# Antibody edits against a Paenibacillus DUF7674 protein

The target is a DUF7674 domain-containing protein from Paenibacillus.

Target sequence: MTHLQEEWEHLMLARLEDRFPVFDHVYELDDDLVYVRYGGFGSFVQAVIHLATHGSEIEDSLHIQIIKSAYTDRRRLEQELRRIFQFVEELFQDSDERTRDILNCCIFEALMGSKTAEKVLFQYVSAEIAAYYKSIHW

Starting antibody Fv, numbered sequentially along each chain: VH: EVQLVESGGGLVQPGGSLRLSCAASGFDVLDYKMHWVRQAPGKGLEWVAAIRTLRGKTYYADSVKGRFTISADTSKNTAYLQMNSLRAEDTAVYYCSRKMSRRGLDVWGQGTLVTVSS VL: DIQMTQSPSSLSASVGDRVTITCRASQDIRDKLAWYQQKPGKAPKLLIYSRGYLQSGVPSRFSGSRSGTDFTLTISSLQPEDFATYYCQQYYSYPATFGQGTKVEIK

Folding the sequences together gives this model.
């Protein structure tokens, strides 16, 4: 079972790296722990949403400050939002319970408690995903 | 198609300067860490420099520190290696490459030859 | 700096042989090691990274393993296209040092 778990972890990490090079570049965590890496991705998702909805603010967090230079072009920012929520769709369609747990605990939980972030989520995802999100966080 | 193309190599006298370019296509250099690796004729690979293009953090091998400067121009999608105070031992093929966090150097250019000779 | 000691410096082998190349790090580098193949006149090509994961397109006869600070590249059945020079590189910390290389020659 450890080998099967390790293969799943590798595949999950590879999906993230291949899809989100800016995340991989900026959020350099020195470990291969899948939950830690996806927790960092949740923070990345929050930062991208913040930039898209608030723009440049004097009180931006350190993470937002770090990624700002990657998204000075509005088109790159909008493309990143689309990639994020396409990836959310892919994770949702995955039949593996561990992948669903990652989606819930690391990505959806990062959006929880922010009406602005939830509004963006509901704008981009299917009605099915929105209903699912509401069923576990409302 | 993901590709890196080096240019700017040539013959230069000791003490001279040269700037190498690494033009990227199929990806944005802003999204990745960029590296330079060199190989002297008949010798092994030697890591030279790296840049984290976001925030411009740079790293150098001791053999080139203070003489070489790595940089990137994201508007031109190009990384650079400015080489000053060149020495005979800097003679090598210079490769640029990109790095992913878990994968080492996954894309390489074909290299550009720098010859430092009188 | 982390030194990578690669052995042997060269070896001669026949098609079908099992080939083993070793790389030792001077300190702990976790799993942050890559193996590269280089043919004469060509750029290096990434083969294996991390715990022994194959880069896309690399044949399954290549494998990598780790025991502490000792890393091993194995070619289970050497093919004609595998005669090349192989390098390890640590990417745990800067400078991201290479081993000195292992030339695999036809016997």
């Amino acid at each position: 079972m450890t080998h099967l778990q390790e293969e799943w972890e590798h595949l999950m990490l590879a999906r993230l790296e291949d899809r989100f090079p800016v995340f991989d570049h900026v959020y350099e965590l020195d470990d291969d722990l899948v939950y830690v890496r996806y927790g960092g991705f949740g923070s990345f998702v929050q930062a991208v949403i913040h930039l898209a909805t608030h723009g440049s603010e004097i009180e931006d967090s350190l993470h937002i400050q770090i990624i700002k230079s990657a998204y000075t072009d509005r088109r790159r920012l909008e493309q990143e939002l689309r990639r994020i929520f396409q990836f959310v769709e892919e994770l949702f369609q995955d039949s593996d319970e561990r992948t669903r747990d990652i989606l819930n605990c690391c990505i959806f939980e990062a959006l929880m408690g922010s009406k602005t972030a939830e509004k963006v989520l509901f704008q981009y995802v299917s009605a099915e995903i929105a209903a699912y999100y509401k069923s576990i966080h409302w | 198609e993901v590709q890196l193309v080096e240019s700017g190599g040539g013959l230069v006298q000791p003490g001279g300067s040269l700037r190498l370019s690494c033009a990227a296509s199929g990806f944005d250099v802003l999204d990745y860490k960029m590296h330079w690796v060199r190989q002297a004729p008949g010798k092994g690979l030697e890591w030279v420099a790296a840049i984290r293009t976001l925030r411009g953090k740079t790293y150098y091998a001791d053999s080139v520190k203070g003489r070489f400067t790595i940089s990137a121009d994201t508007s031109k999608n190009t990384a650079y290696l400015q080489m000053n105070s060149l020495r005979a031992e800097d003679t090598a093929v210079y490769y640029c490459s990109r790095k992913m966090s878990r994968r080492g150097l996954d894309v390489w250019g074909q290299g550009t030859l720098v010859t430092v000779s009188s | 700096d982390i030194q990578m000691t690669q052995s042997p410096s060269s070896l001669s082998a026949s098609v079908g042989d099992r080939v083993t190349i070793t790389c030792r790090a001077s300190q702990d580098i976790r799993d942050k090691l890559a193996w590269y193949q280089q043919k004469p006149g060509k750029a290096p090509k990434l083969l294996i990274y991390s715990r022994g994961y194959l880069q896309s397109g690399v044949p399954s006869r290549f494998s990598g393993s780790r025991s502490g600070t000792d890393f091993t590249l194995t070619i289970s059945s050497l093919q004609p296209e595998d005669f090349a020079t192989y390098y390890c590189q640590q990417y745990y910390s800067y400078p991201a040092t290479f081993g000195q290389g292992t030339k695999v020659e036809i016997k």

All structures and binding outcomes described here are computed predictions, and none comes from an experiment.

Mutant 1. Heavy Asp31Asn, in CDR-H1, is predicted to be harmless relative to the template, meaning the best design so far and at this point the starting one. The aspartate rests against target Pro21 and Val22, makes a backbone hydrogen bond to target His25 and forms a salt bridge with target Arg76. Asparagine, similar in shape but uncharged, keeps everything except the salt bridge. Nearby, heavy Lys33 takes over a hydrogen bond to the target His25 backbone from heavy Arg52, which also loses its salt bridge to target Glu28. The charge at heavy 31 appears dispensable, but with no gain the template stays as it is.

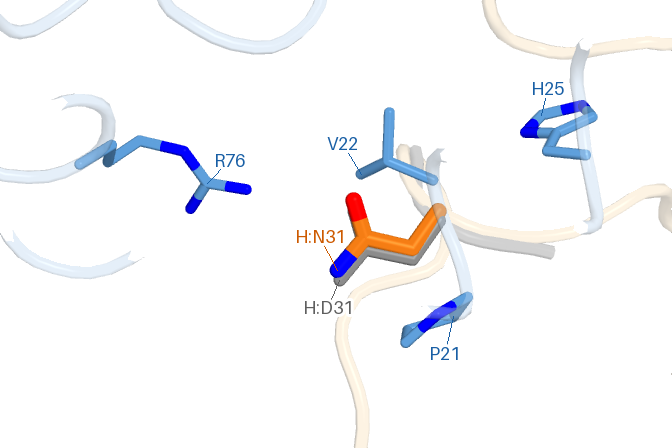
Heavy Asp31Asn beside target Pro21, Val22, His25 and Arg76, with the old side chain in gray, the new one in orange and target residues in blue. Each close-up shows one of several predicted models, with close polar atoms joined by dashes; the text counts only contacts that most of the models share.

Mutant 2. Light Tyr49Lys and Tyr53Val, made together, are predicted to impair binding severely. In the template both tyrosines, one in the framework and one in CDR-L2, lie against target His10. The mutant cannot be placed on the target with confidence, so its contacts are unknown. Aromatic rings offer a histidine broad, flat surfaces that a flexible lysine and a short valine would struggle to replace. That is a plausible cause, though neither edit can be blamed individually. Both tyrosines stay.

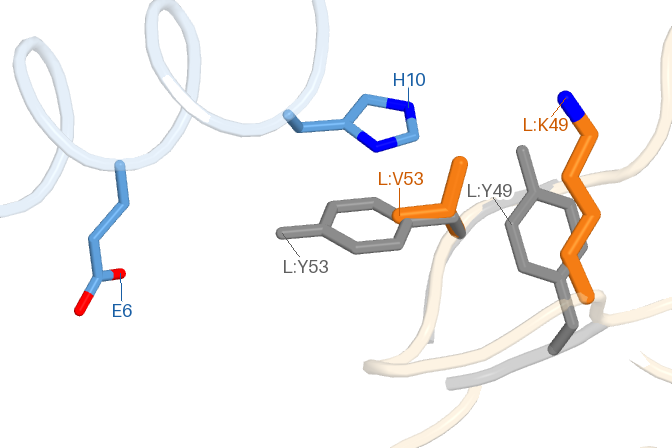
Light Tyr49Lys and Tyr53Val, laid onto the template's pose, near target Glu6 and His10.

Mutant 3. With light Lys32His, in CDR-L1, predicted binding is about the same. The lysine forms a salt bridge with Asp32 in an acidic loop of the target, whereas the shorter, mostly neutral histidine only grazes target Asp30. Light Arg51 also loses its salt bridge to target Glu6, and heavy Lys33 and Arg52 shift as in mutant 1. These light-chain charge pairs seem to contribute little, perhaps because water competes for them. The edit is not kept.

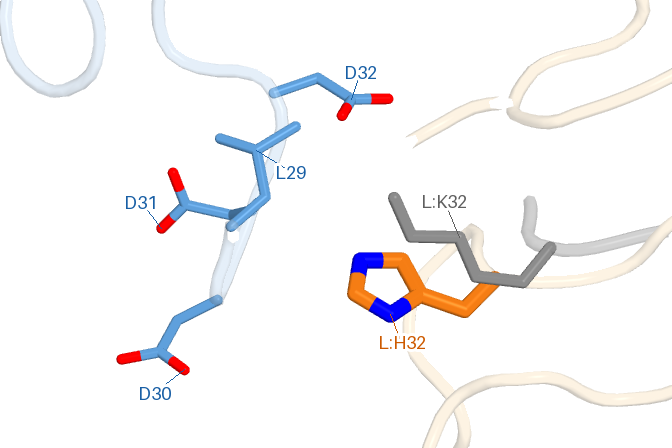
Light Lys32His with target Leu29, Asp30, Asp31 and Asp32.

Mutant 4. Heavy Arg55Lys, in CDR-H2, is predicted to stabilize the complex. Both side chains lean on target Ile66, so the edit preserves the contact and the positive charge while exchanging a broad guanidinium group for a compact amine. Heavy Lys33 and Arg52 rearrange around target His25 again, but they do the same in mutants 1 and 3 without benefit. The contacts therefore leave this gain unexplained. The mutant becomes the template.

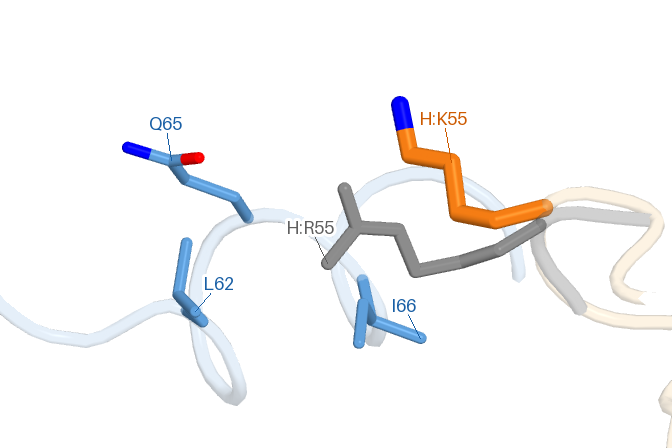
Heavy Arg55Lys with target Leu62, Gln65 and Ile66.

Mutant 5. Predicted binding is stronger with the CDR-H3 pair heavy Met100Leu and Arg102Leu. At heavy 100, leucine meets target Glu17 just as methionine does. At heavy 102, the arginine's hydrogen bond to target His10 and salt bridge to target Glu17 disappear, and leucine settles against the nonpolar target Leu13 and Ala14. The backbones of heavy Ser101, Leu102 and Arg103 now hydrogen-bond to target Glu17, and the Ser101 side chain reaches the backbone of target Asp24. A compact hydrophobic residue may let the loop sit where its main chain can hold the glutamate. The credit cannot be divided between the edits, and both enter the template.

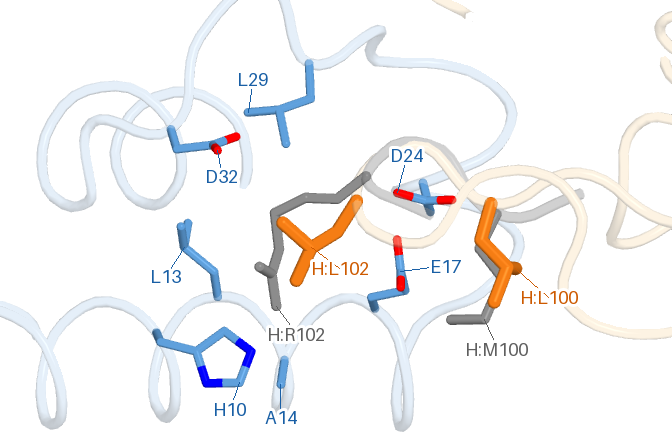
Heavy Met100Leu and Arg102Leu with target His10, Leu13, Ala14, Glu17, Asp24, Leu29 and Asp32.

Mutant 6. Heavy Thr53Gln, in CDR-H2, is expected neither to help nor to hurt. Threonine and glutamine both hydrogen-bond to target His25 through their backbone, which may be why the side chain matters little. Neighbors trade partners: heavy Lys33 pairs with target Asp24 in place of Glu28, and heavy Leu54 moves from target Ile66 to Val26. The template keeps its threonine.

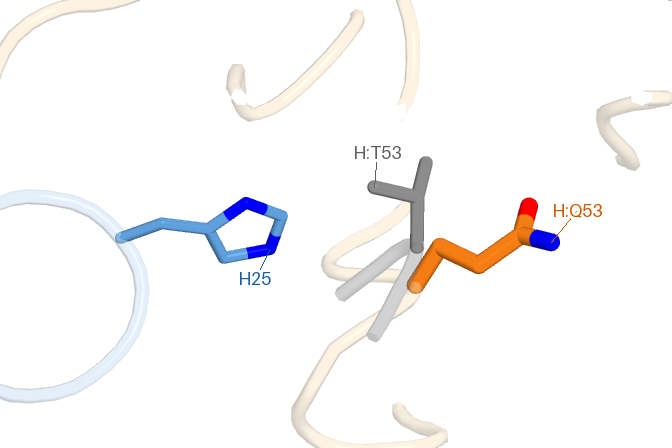
Heavy Thr53Gln with target His25.

Mutant 7. Heavy Arg52Ser, also in CDR-H2, is predicted to improve binding. In the current template the long arginine simply lies against target His25. Serine maintains that contact and adds a hydrogen bond to the histidine. Heavy Lys55 now forms a salt bridge with target Glu28, touches target Val26 and hydrogen-bonds to its backbone, while heavy Leu54 leaves target Ile66. A reasonable inference is that the small hydroxyl suits the histidine, and that removing a bulky positive neighbor lets the lysine approach the glutamate. This edit is carried forward.

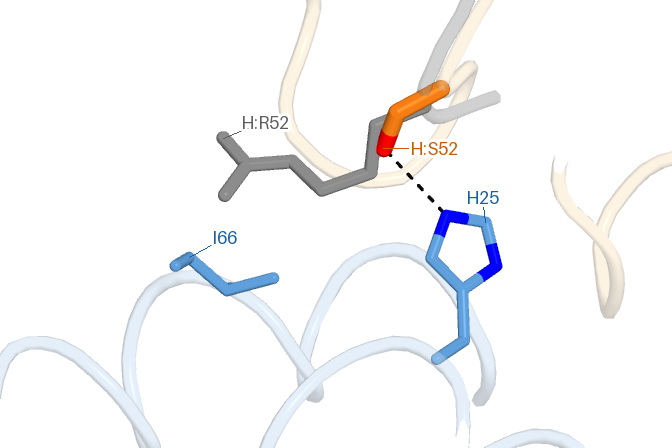
Heavy Arg52Ser with target His25 and Ile66.

Mutant 8. The CDR-H1 edit heavy Tyr32Phe leaves predicted binding essentially unchanged. Phenylalanine retains both the contact with target Pro21 and the backbone hydrogen bond to target His25. Aromatic rings stack well against proline, and the tyrosine hydroxyl seems unnecessary here. A few contacts shift elsewhere, including the loss of light Arg51's links to target Glu9 and Asp32. The template is unaltered.

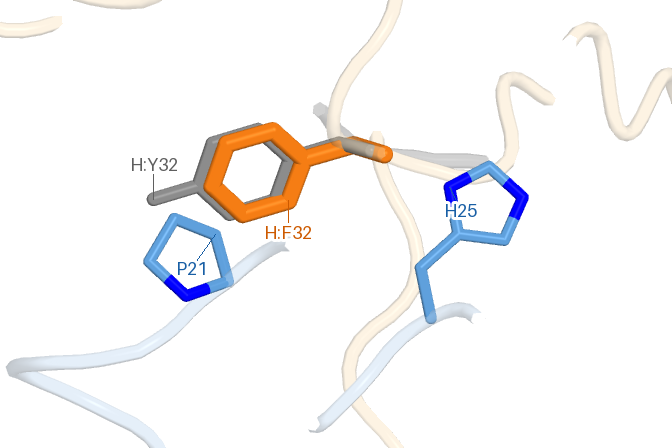
Heavy Tyr32Phe with target Pro21 and His25.

Mutant 9. Heavy Arg103Asp, in CDR-H3, is predicted to destabilize the complex greatly. The arginine forms salt bridges with target Glu17 and Asp18, and also meets Glu17 through close packing and a backbone hydrogen bond. With aspartate, no reliable bound arrangement emerges. The likely reason is that a short, negative side chain both removes the salt bridges and repels the acidic pair, although this mutant cannot separate those effects. Arginine remains.

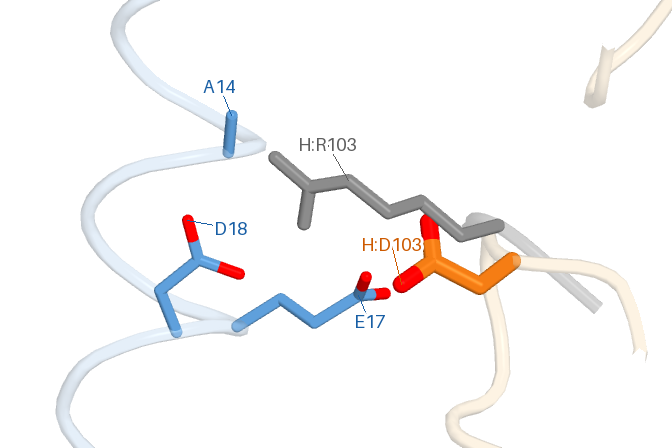
Heavy Arg103Asp with target Ala14, Glu17 and Asp18.

Mutant 10. Light Tyr92Arg, in CDR-L3, is predicted to be harmless but no improvement. The tyrosine rests against target Asp30, and arginine turns that contact into a salt bridge. Opposite charges must shed some of their water to pair, which may cancel the attraction. As in mutant 3, charge pairing with this target loop makes little difference, and the edit is set aside.

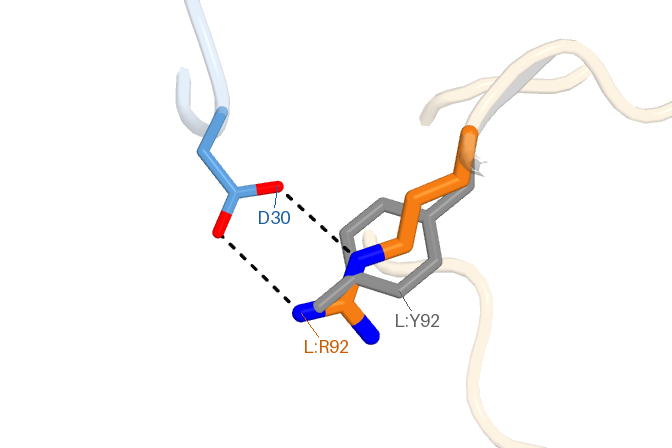
Light Tyr92Arg with target Asp30.

Mutant 11. Predicted binding holds level with heavy Asp28Glu, in CDR-H1. Aspartate forms a salt bridge with target Arg76, while glutamate, equally charged but one carbon longer, finds no lasting partner on the target. Together with mutant 1, this suggests that either acid's link to target Arg76 can be spared on its own. The template keeps aspartate.

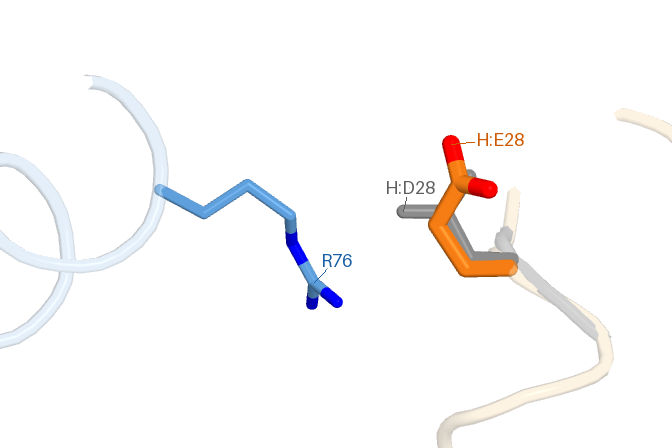
Heavy Asp28Glu with target Arg76.

Mutant 12. Light Asp31Val, in CDR-L1, has no clear effect on predicted binding. The aspartate only brushes target Asp32, a like charge. Valine removes that charge and sits against target Asp31 and Asp32, and light Lys32 gains a hydrogen bond to the backbone of target Leu29. Meanwhile, hydrogen bonds from heavy Tyr32 to target His25 and from heavy Lys55 to target Val26 are lost, as is light Arg51's salt bridge to target Glu9. Any relief from repulsion seems small or offset, and valine is not adopted.

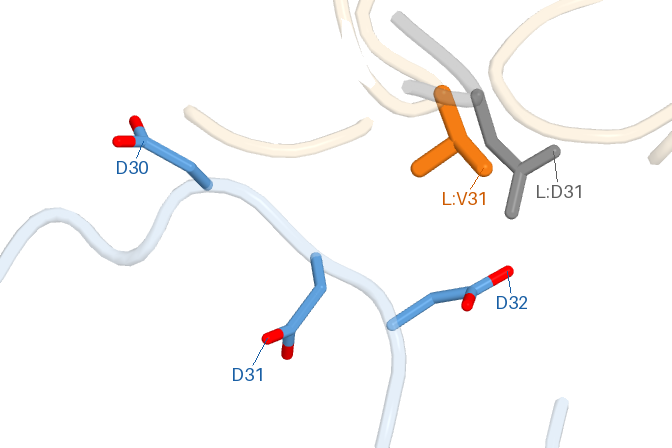
Light Asp31Val with target Asp30, Asp31 and Asp32.

Mutant 13. Light Asp31Asn is predicted to be neutral for binding. Unlike the aspartate, the amide can donate a hydrogen bond to target Asp32, and it makes one. However, light Arg30 loses its salt bridge to target Asp31, and light Arg51 loses its links to target Glu9 and Asp32. Acidic, nonpolar and amide side chains all fare alike at light 31, suggesting a permissive position. The template does not change.

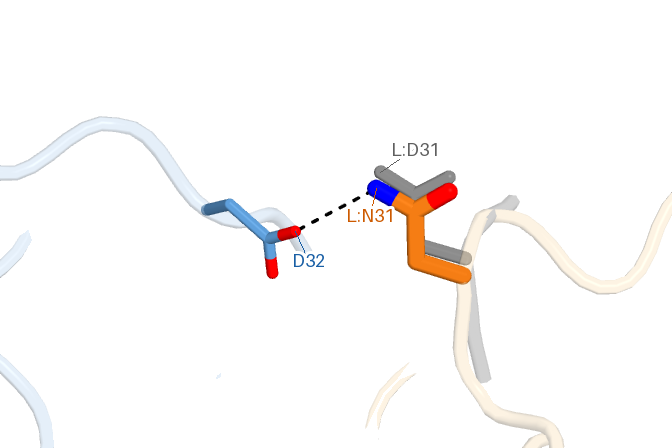
Light Asp31Asn with target Asp32.

Mutant 14. For heavy Asp31Ser, predicted binding is neither stronger nor weaker. The smaller serine gives up target Val22 and the salt bridge to target Arg76, but still touches target Pro21 and keeps the backbone hydrogen bond to target His25. Heavy Leu30 gains its own backbone bond to that histidine. Aspartate, asparagine and serine share the target Pro21 and His25 contacts, so these may be the useful part of the position. Aspartate stays.

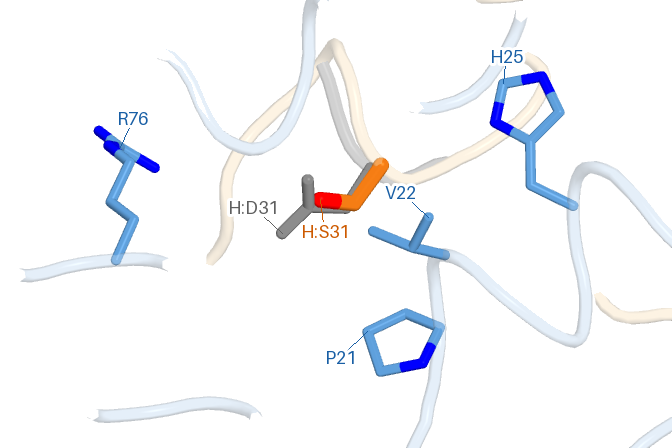
Heavy Asp31Ser with target Pro21, Val22, His25 and Arg76.

Mutant 15. Heavy Leu102Tyr, in CDR-H3, is expected to hurt binding. In this template leucine touches target Leu13 and Asp32 and makes a backbone hydrogen bond to target Glu17. Tyrosine keeps these, spreads over target His10, Ala14 and Glu17, and hydrogen-bonds to His10. Yet heavy Ser101 and Arg103 lose their backbone bonds to target Glu17. The original arginine at heavy 102 also reaches target His10 in a design lacking those bonds, so a long side chain may gain its own contacts at the expense of the loop's fit. Leucine is retained.

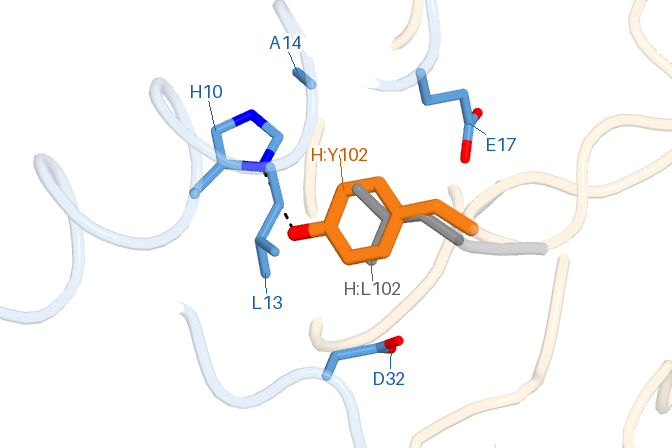
Heavy Leu102Tyr with target His10, Leu13, Ala14, Glu17 and Asp32.

Mutant 16. Predicted binding is far weaker with light Tyr53Ser, in CDR-L2. Serine still touches target His10 and even adds a hydrogen bond to it, but offers much less surface than the ring. Farther away, heavy Tyr32, Lys55 and Ser101 lose hydrogen bonds to target His25, Val26 and Asp24, respectively. Mutant 12 tolerates some of those same losses, so the missing ring is the likelier cause. This reading also fits mutant 2, which has valine here. The template keeps tyrosine.

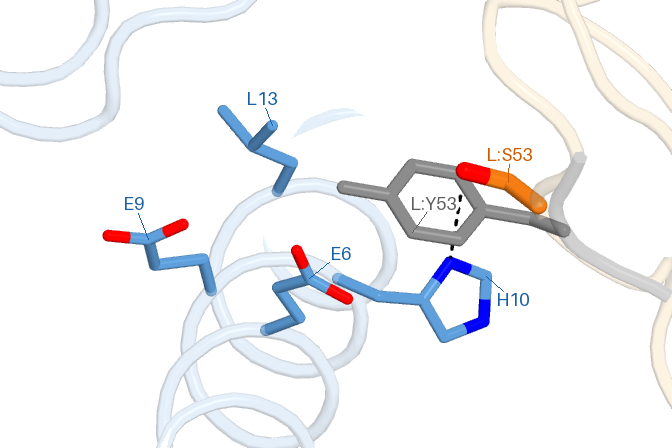
Light Tyr53Ser with target Glu6, Glu9, His10 and Leu13.

Mutant 17. Heavy Leu30Gln, in CDR-H1, is predicted to make little difference to binding. Leucine has only glancing contact with target His25, Ser69 and Ala70, while glutamine engages His25 through a backbone hydrogen bond. Heavy Leu54 and Leu102 gain contact with target Val22 and Ala14, respectively, as heavy Ser52 loosens against target His25 and heavy Lys55 leaves target Val26. The leucine side chain apparently contributes little, but the edit brings no gain and is dropped.

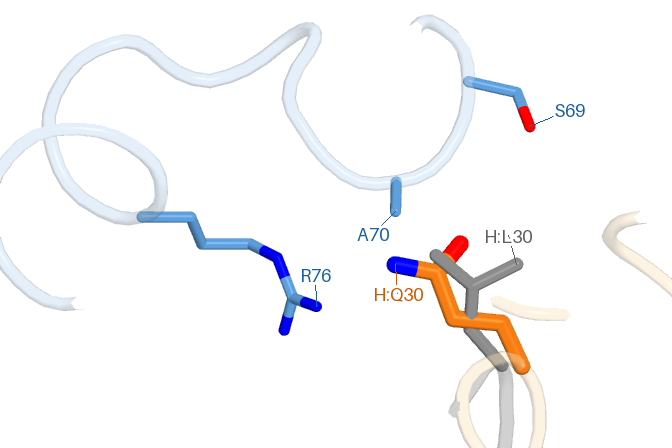
Heavy Leu30Gln with target Ser69, Ala70 and Arg76.

The best design overall is mutant 7, which carries heavy Arg52Ser, Arg55Lys, Met100Leu and Arg102Leu with the light chain unchanged. Its predicted binding is far stronger than that of the starting design, and its interface is modelled with confidence.

Final sequence: VH: EVQLVESGGGLVQPGGSLRLSCAASGFDVLDYKMHWVRQAPGKGLEWVAAISTLKGKTYYADSVKGRFTISADTSKNTAYLQMNSLRAEDTAVYYCSRKLSLRGLDVWGQGTLVTVSS VL: DIQMTQSPSSLSASVGDRVTITCRASQDIRDKLAWYQQKPGKAPKLLIYSRGYLQSGVPSRFSGSRSGTDFTLTISSLQPEDFATYYCQQYYSYPATFGQGTKVEIK

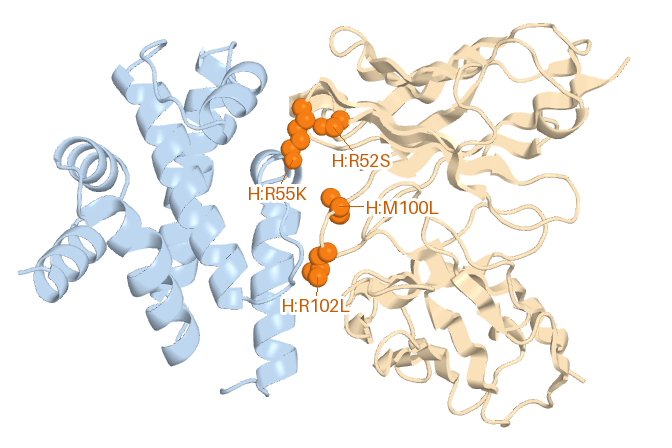
The whole final complex, with the target in pale blue, the antibody in pale orange and side chains that differ from the start as orange spheres.

The predictions favor a binder that engages three parts of this target. At target His10, they favor an aromatic ring at light 53, with light Tyr49 alongside, although the latter is never edited alone. At target Glu17 and Asp18, they favor a long positive side chain at heavy 103 and a CDR-H3 backbone able to hydrogen-bond to Glu17. That arrangement comes with leucines at heavy 100 and 102, the second lying against target Leu13. Around target His25, they favor a small hydrogen-bonding residue at heavy 52 and a lysine at heavy 55 that can reach target Glu28, while heavy 32 meets target Pro21 equally well as tyrosine or phenylalanine.

Heavy 28, 30, 31 and 53 and light 31, 32 and 92 tolerate the edits tried, and individual salt bridges to target Arg76 or to the acidic loop at target 30 to 32 have little predicted value. The predictions argue against a small residue at light 53, an acid at heavy 103, and a long or bulky side chain at heavy 102, even one that adds contacts of its own.